# Nanobody variants against a MoaF-like domain-containing protein

The target is a MoaF-like domain-containing protein from Comamonas.

Target sequence: MHYTGALLGREAVIQFPESTAQVRYSVRGDLHWCVTDKNGNVTQGNERLSYLQLSDTLHFLNWIEKTGFTVSQVIDTENGTVKAFWSYADEFSERGHRASMFVDGTFHFV

Starting nanobody sequence: QWQLVESGGGLVQAGGSLRLSCTASGFTISSFSMGWYRQTAGNEREWVAFIYTGGSTFYADSVKGRFTISRDNAKNTVYLQMNSLKPEDTAVYYCATRKGKIESISGLTGYWGQGTPVTVSS

All structures and binding outcomes described here come from computation, not from measurement.

Trial 1. Tyrosine in place of Phe58, in the binder's CDR2, is predicted to leave binding about the same. Phenylalanine rests against target Glu94, whereas tyrosine only grazes it. The added hydroxyl finds no hydrogen-bond partner on the target, and the starting sequence remains the working design.

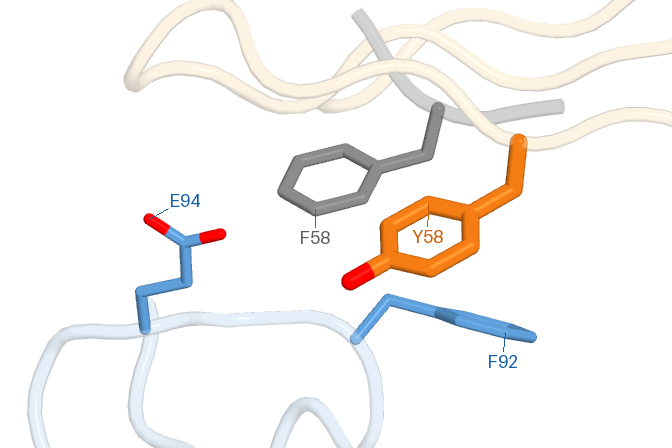
Tyrosine (orange) in place of binder Phe58 (gray), with target Phe92 and Glu94 in blue. In every panel, a dashed line is a polar contact in that particular model; some don't hold up in repeat predictions, and the text doesn't count them.

Trial 2. Serine in place of Tyr52, in CDR2, is predicted to boost binding. Tyrosine hydrogen-bonds to target Asp90 and to the backbone of Phe92 and Ser93, and lies against those last two residues. Serine just brushes Phe92. Nearby, binder Ser56 gains a hydrogen bond to target Glu94, while binder Phe58 stops leaning on that residue. The smaller side chain may let CDR2 settle more comfortably against this target loop, and Ser52 is carried forward.

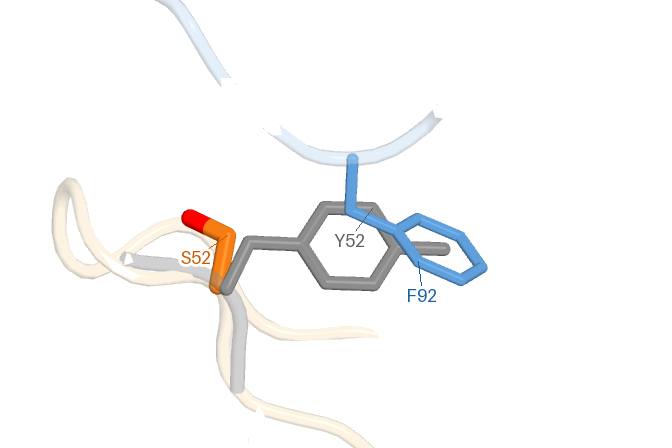
Serine in place of Tyr52 beside target Phe92, with the old binder overlaid on the new pose.

Trial 3. Methionine in place of Gly107, in CDR3, is expected to reduce affinity sharply. Glycine lightly touches target Ser19, Val35 and Asp37, and the variant has no reliable placement on the target. There is probably too little room here for a long side chain. Gly107 stays.

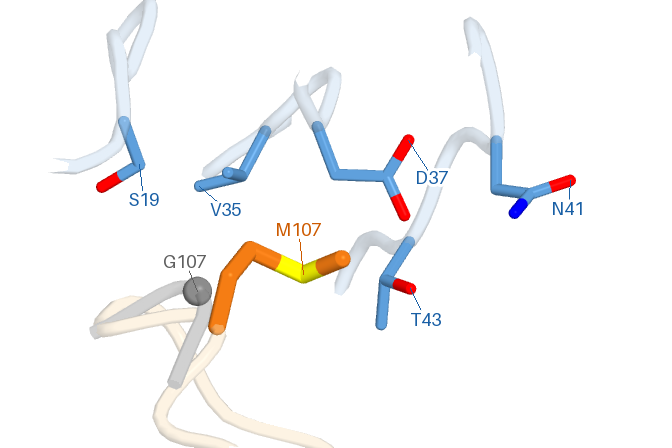
Methionine in place of Gly107, with target Ser19, Val35, Asp37, Asn41 and Thr43.

Trial 4. Serine in place of Gly107 is predicted to weaken binding severely. Where glycine sits close to target Ser19, Val35 and Asp37, even this small polar replacement leaves the binding arrangement uncertain. Together with the methionine result, this suggests that the position needs either the absence of a side chain or a backbone shape that only glycine adopts easily. The mutation is dropped.

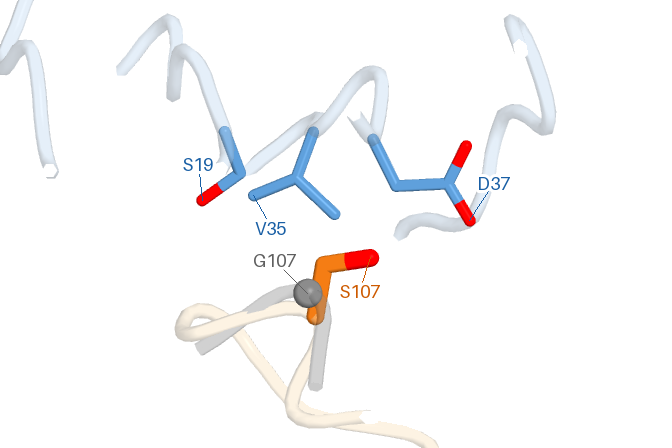
Serine in place of Gly107, with target Ser19, Val35 and Asp37.

Trial 5. With tyrosine in place of Thr109, in CDR3, the modelled interface deteriorates greatly. Threonine sits against target Asp37, but the variant cannot be positioned with confidence, so its contacts are unknown. A rigid aromatic ring may be awkward beside this acidic residue. The working design keeps threonine.

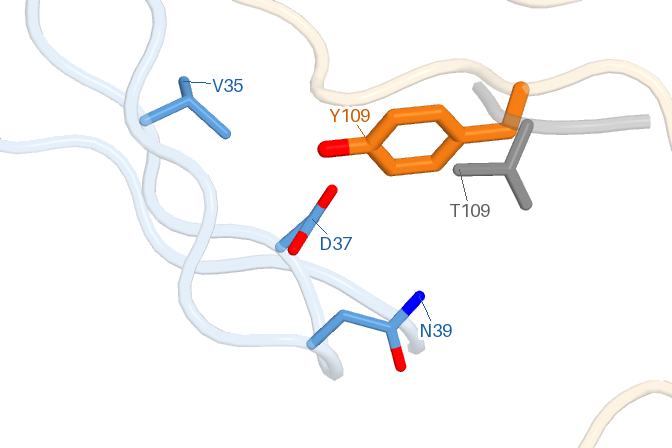
Tyrosine in place of Thr109, near target Val35, Asp37 and Asn39.

Trial 6. Lysine in place of Ser104, in CDR3, is predicted to diminish binding greatly. Serine fits against the ring of target Phe69, and no dependable complex emerges with lysine. A long, charged side chain is likely to be hard to bury against this aromatic surface, so Ser104 is retained.

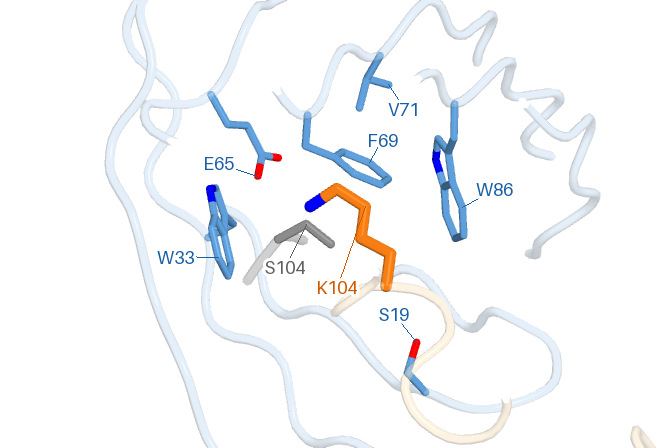
Lysine in place of Ser104, overlaid on the earlier design's pose, with target Ser19, Trp33, Glu65, Phe69, Val71 and Trp86.

Trial 7. Leucine in place of Phe50, in CDR2, is expected to enhance affinity. Both side chains press against target Phe92, so the contacts alone do not explain the gain. Leucine remains hydrophobic while being smaller and more flexible, which may give it a better fit to the target's ring. Leu50 joins Ser52 in the working design.

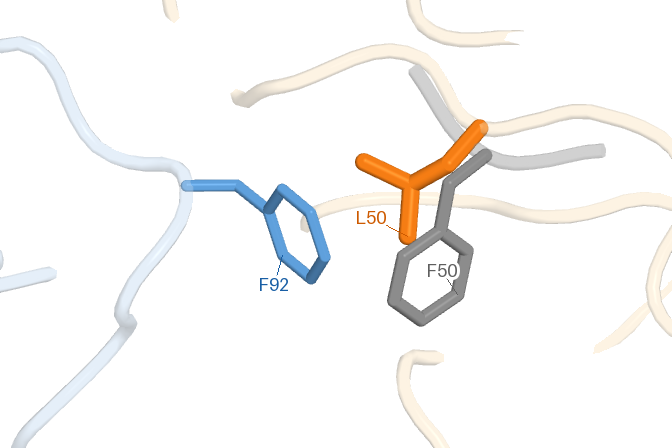
Leucine in place of Phe50, beside target Phe92.

Trial 8. Tyrosine in place of Glu103, in CDR3, is predicted to weaken binding substantially. The backbone hydrogen bond to target Thr67 persists, and the ring adds contact with target Thr43. Elsewhere, binder Lys101 gains a salt bridge to target Asp37, and binder Trp2 loses contact with target Pro17. These shifts do not account for so large a decline, and they show that added contacts need not mean a better design. Glu103 stays.

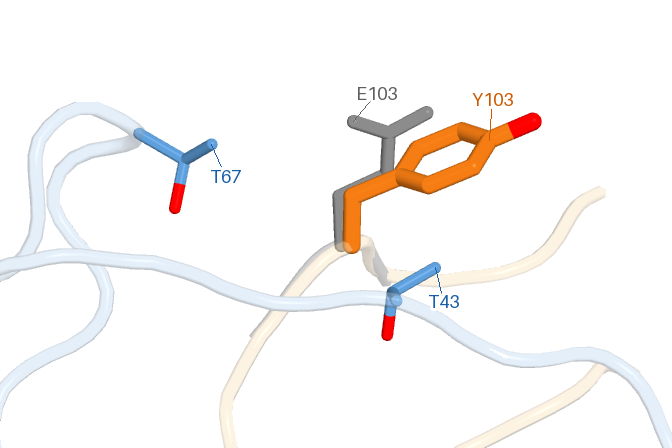
Tyrosine in place of Glu103, with target Thr43 and Thr67.

Trial 9. With asparagine in place of Ser31, in CDR1, expected affinity is essentially unchanged. Serine makes a backbone hydrogen bond to target Tyr88, whereas asparagine only skims target Tyr88, Ala99, Ser100 and Met101. The broader, lighter contact may offset the lost bond. The working design keeps serine.

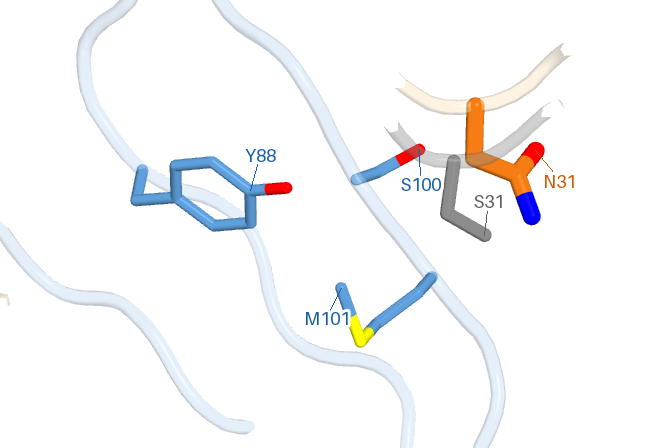
Asparagine in place of Ser31, with target Tyr88, Ser100 and Met101.

Trial 10. Histidine in place of Lys101, in CDR3, is predicted to diminish binding. Lysine makes glancing contact with target Asp37, Asn41 and Thr43. Histidine holds no consistent contact, although binder Trp2 now reaches target Met101. Being shorter and mostly uncharged, histidine may give up a loose attraction to Asp37, and it is not carried forward.

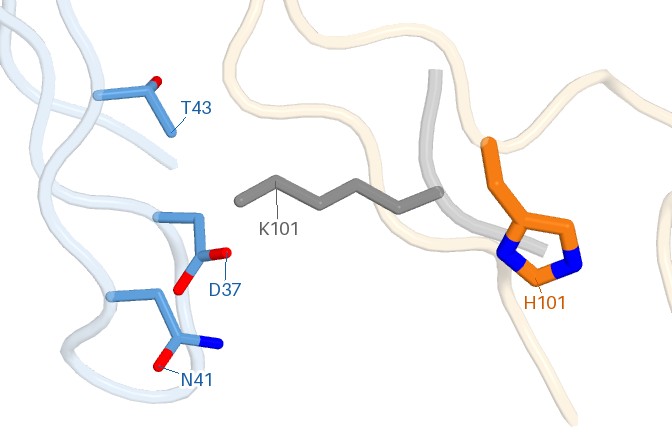
Histidine in place of binder Lys101, near target Asp37, Asn41 and Thr43.

Trial 11. Phenylalanine in place of Arg98, in CDR3, makes little difference to predicted binding. Arginine only just reaches target Ala89, and phenylalanine has no lasting contact with the target. Binder Trp2 trades target Pro17 for Met101, and binder Gly54 gains a backbone hydrogen bond to target Glu94. The side chain at position 98 seems to contribute little in this design, and arginine is kept.

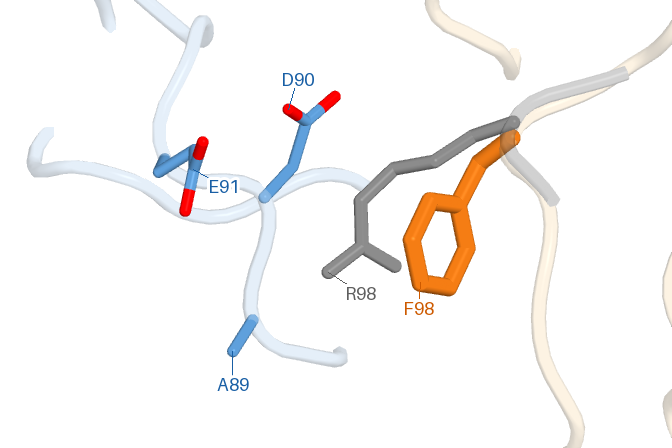
Phenylalanine in place of Arg98, near target Ala89, Asp90 and Glu91.

Trial 12. Leucine in place of Lys101, in CDR3, is expected to reduce affinity greatly. Lysine lies at the edge of target Asp37, Asn41 and Thr43, while the leucine variant yields no trustworthy pose. A hydrophobic side chain offers little to this polar patch. Both replacements tried here shorten the side chain and remove its dependable positive charge, so reach and charge may matter more than lysine's light contacts imply. Lys101 remains.

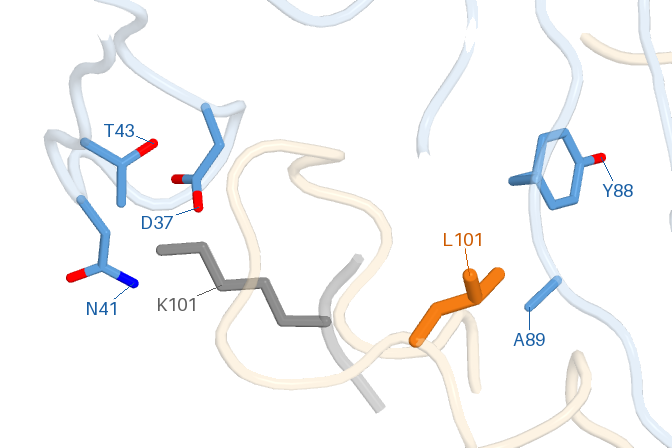
Leucine in place of binder Lys101, overlaid on the earlier design's pose, with target Asp37, Asn41, Thr43, Tyr88 and Ala89.

Trial 13. With isoleucine in place of Ser106, in CDR3, the modelled interface deteriorates severely. Serine makes a backbone hydrogen bond to target Ser19 and nestles against target Phe69 and Trp86. The variant's placement is too uncertain to assign contacts. Aromatic neighbours often suit a hydrophobic residue, but this space is probably too tight for a branched one. Serine stays.

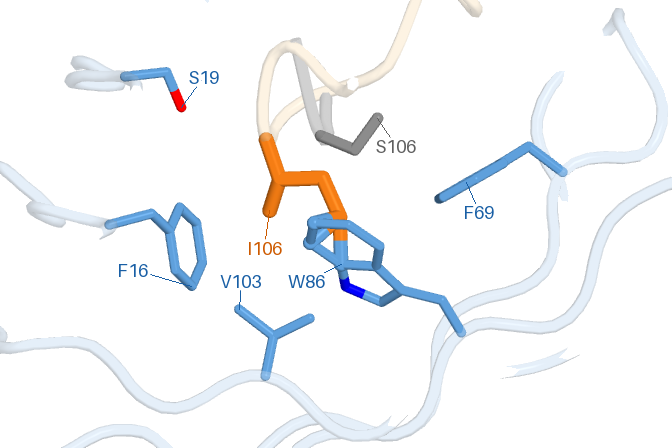
Isoleucine in place of Ser106, with target Phe16, Ser19, Phe69, Trp86 and Val103.

Trial 14. Asparagine in place of Gly54, in CDR2, is predicted to weaken binding sharply. Both residues merely graze target Glu94, and the contact changes lie elsewhere. Binder Trp47 gains contact with target Phe92, but binder Trp2 loses its contact with target Pro17 and its backbone hydrogen bond to Glu18. The backbone bond from binder Ser31 to target Tyr88 also disappears. Such scattered changes suggest a shift in how the whole binder sits, and Gly54 is retained.

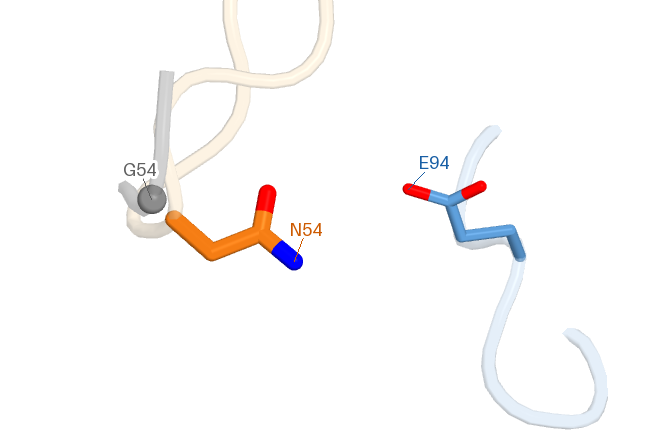
Asparagine in place of Gly54 beside target Glu94, with the old binder overlaid on the new pose.

Trial 15. Aspartate in place of Tyr111, in CDR3, is expected to reduce affinity. Tyrosine lies against target Lys38, which the shorter aspartate hardly reaches, and no salt bridge forms despite their opposite charges. Binder Trp47 gains contact with target Phe92, while the hydrogen bonds from binder Ser31 to target Tyr88 and from binder Ser52 to target Glu94 are lost. The ring may help hold the binder's orientation, and the working design keeps it.

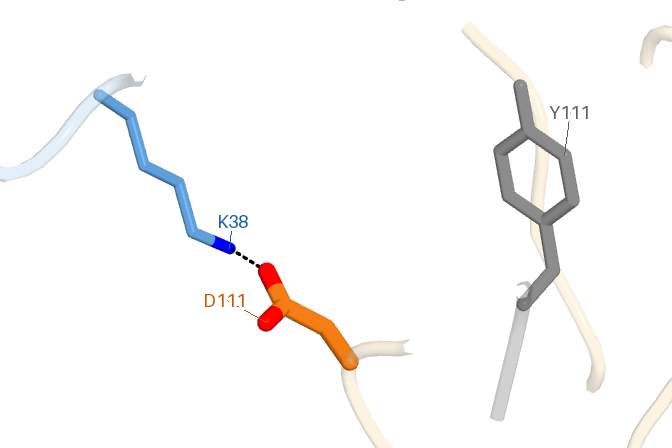
Aspartate in place of Tyr111 near target Lys38, with the old binder overlaid on the new pose.

Trial 16. Tyrosine in place of Thr109, now in a working design that carries Leu50, is predicted to diminish binding. Tyrosine preserves threonine's contact with target Asp37 and adds hydrogen bonds to Asp37 and Asn41. Binder Trp2 picks up target Met101 and the backbone of binder Gly54 bonds to target Glu94, but binder Tyr111 leaves target Lys38. The decline is milder than in trial 5, and the contacts do not clearly explain it. The mutation is set aside.

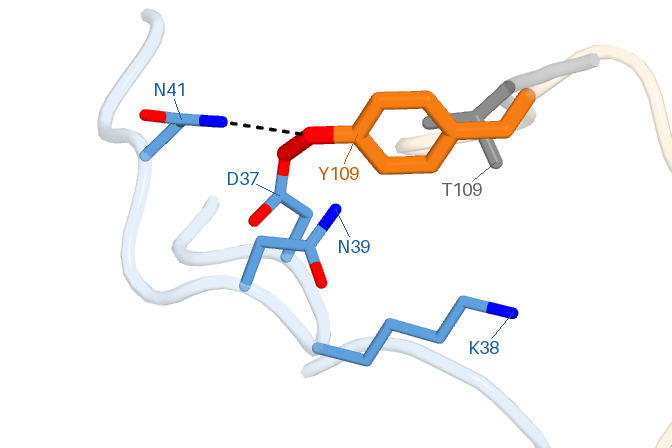
Tyrosine in place of Thr109, with target Asp37, Lys38, Asn39 and Asn41.

Trial 17. Arginine in place of Thr109 is predicted to strengthen binding greatly. Threonine's contact with target Asp37 gives way to a salt bridge with target Glu18. Binder Ser31 gains a hydrogen bond to the backbone of target Ser100, and binder Trp2 loses its backbone bond to Glu18. The new Trp2 and Gly54 contacts of trial 16 recur, as does the loss at Tyr111, so those changes are unlikely to explain the gain. More plausibly, a flexible, positively charged side chain suits this acidic area better than threonine or tyrosine does. Arg109 enters the working design.

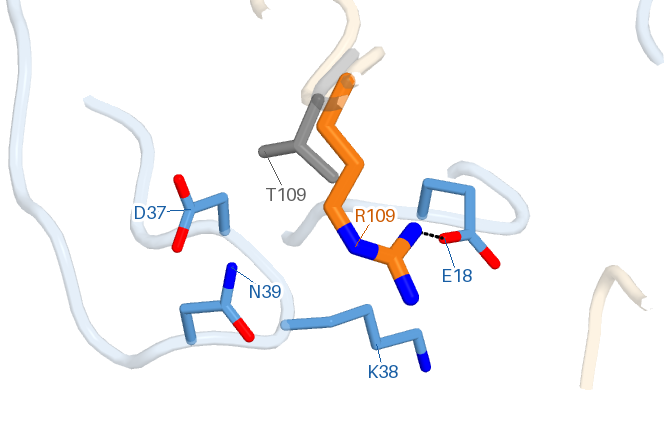
Arginine in place of Thr109, with target Glu18, Asp37, Lys38 and Asn39.

Trial 18. With valine in place of Ser33, in the binder's CDR1, the modelled interface deteriorates sharply. Serine hydrogen-bonds to target Asp90 through both backbone and side chain, whereas valine, lacking a hydroxyl, rests on target Phe92. Binder Ser52 loses contact with Phe92, and the backbone bonds from binder Ser31 to target Tyr88 and from binder Ser56 to target Glu94 vanish. Binder Arg109 also comes near the like charge of target Lys38. The bonds to Asp90 probably anchor the surrounding contacts, and Ser33 stays.

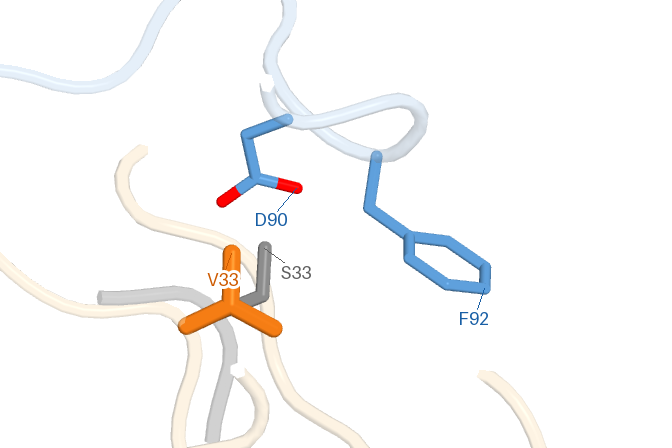
Valine in place of binder Ser33, with target Asp90 and Phe92.

The best design overall is that of trial 17, with leucine in place of Phe50, serine in place of Tyr52 and arginine in place of Thr109. It is predicted to bind far more strongly than the starting nanobody, and its interface is modelled with confidence.

Final sequence: QWQLVESGGGLVQAGGSLRLSCTASGFTISSFSMGWYRQTAGNEREWVALISTGGSTFYADSVKGRFTISRDNAKNTVYLQMNSLKPEDTAVYYCATRKGKIESISGLRGYWGQGTPVTVSS

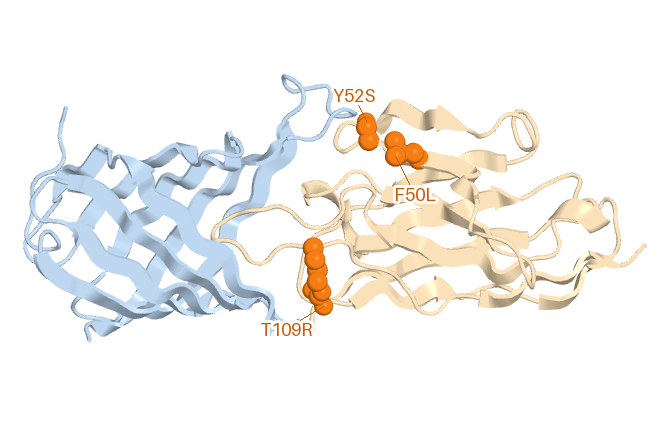
The whole final complex, with the target in pale blue, the binder in pale orange and the side chains that differ from the start as orange spheres.

The predictions favor a CDR3 that fits hydrophobic side chains against the target's strands. Binder Ile105 lies among target Phe16, Ala21, Trp33, Val35, Trp63 and Glu65, binder Ile102 meets target Phe69 and Tyr88, and binder Leu108 meets target Trp86 and Met101, although no trial varies these positions. Between them, the small Ser104, Ser106 and Gly107 are preferred to every larger replacement tried. On the polar flank, the predictions favor long, positive side chains, with Lys101 near target Asp37 and Arg109 paired with target Glu18. The binder's aromatic Tyr111 and framework Trp2 also lie against Glu18.

Along the target loop from Asp90 to Glu94, the predictions favor compact binder residues: a hydroxyl at Ser33 for Asp90, an aliphatic Leu50 against Phe92, and Ser52, Gly54 and Ser56 hydrogen-bonding to Glu94. They argue against added bulk at the small CDR3 positions or Gly54, valine at binder position 33, loss of the charge at Lys101 and aspartate in place of Tyr111. Tyrosine is also disfavored at binder positions 52, 103 and 109, even where it makes extra contacts.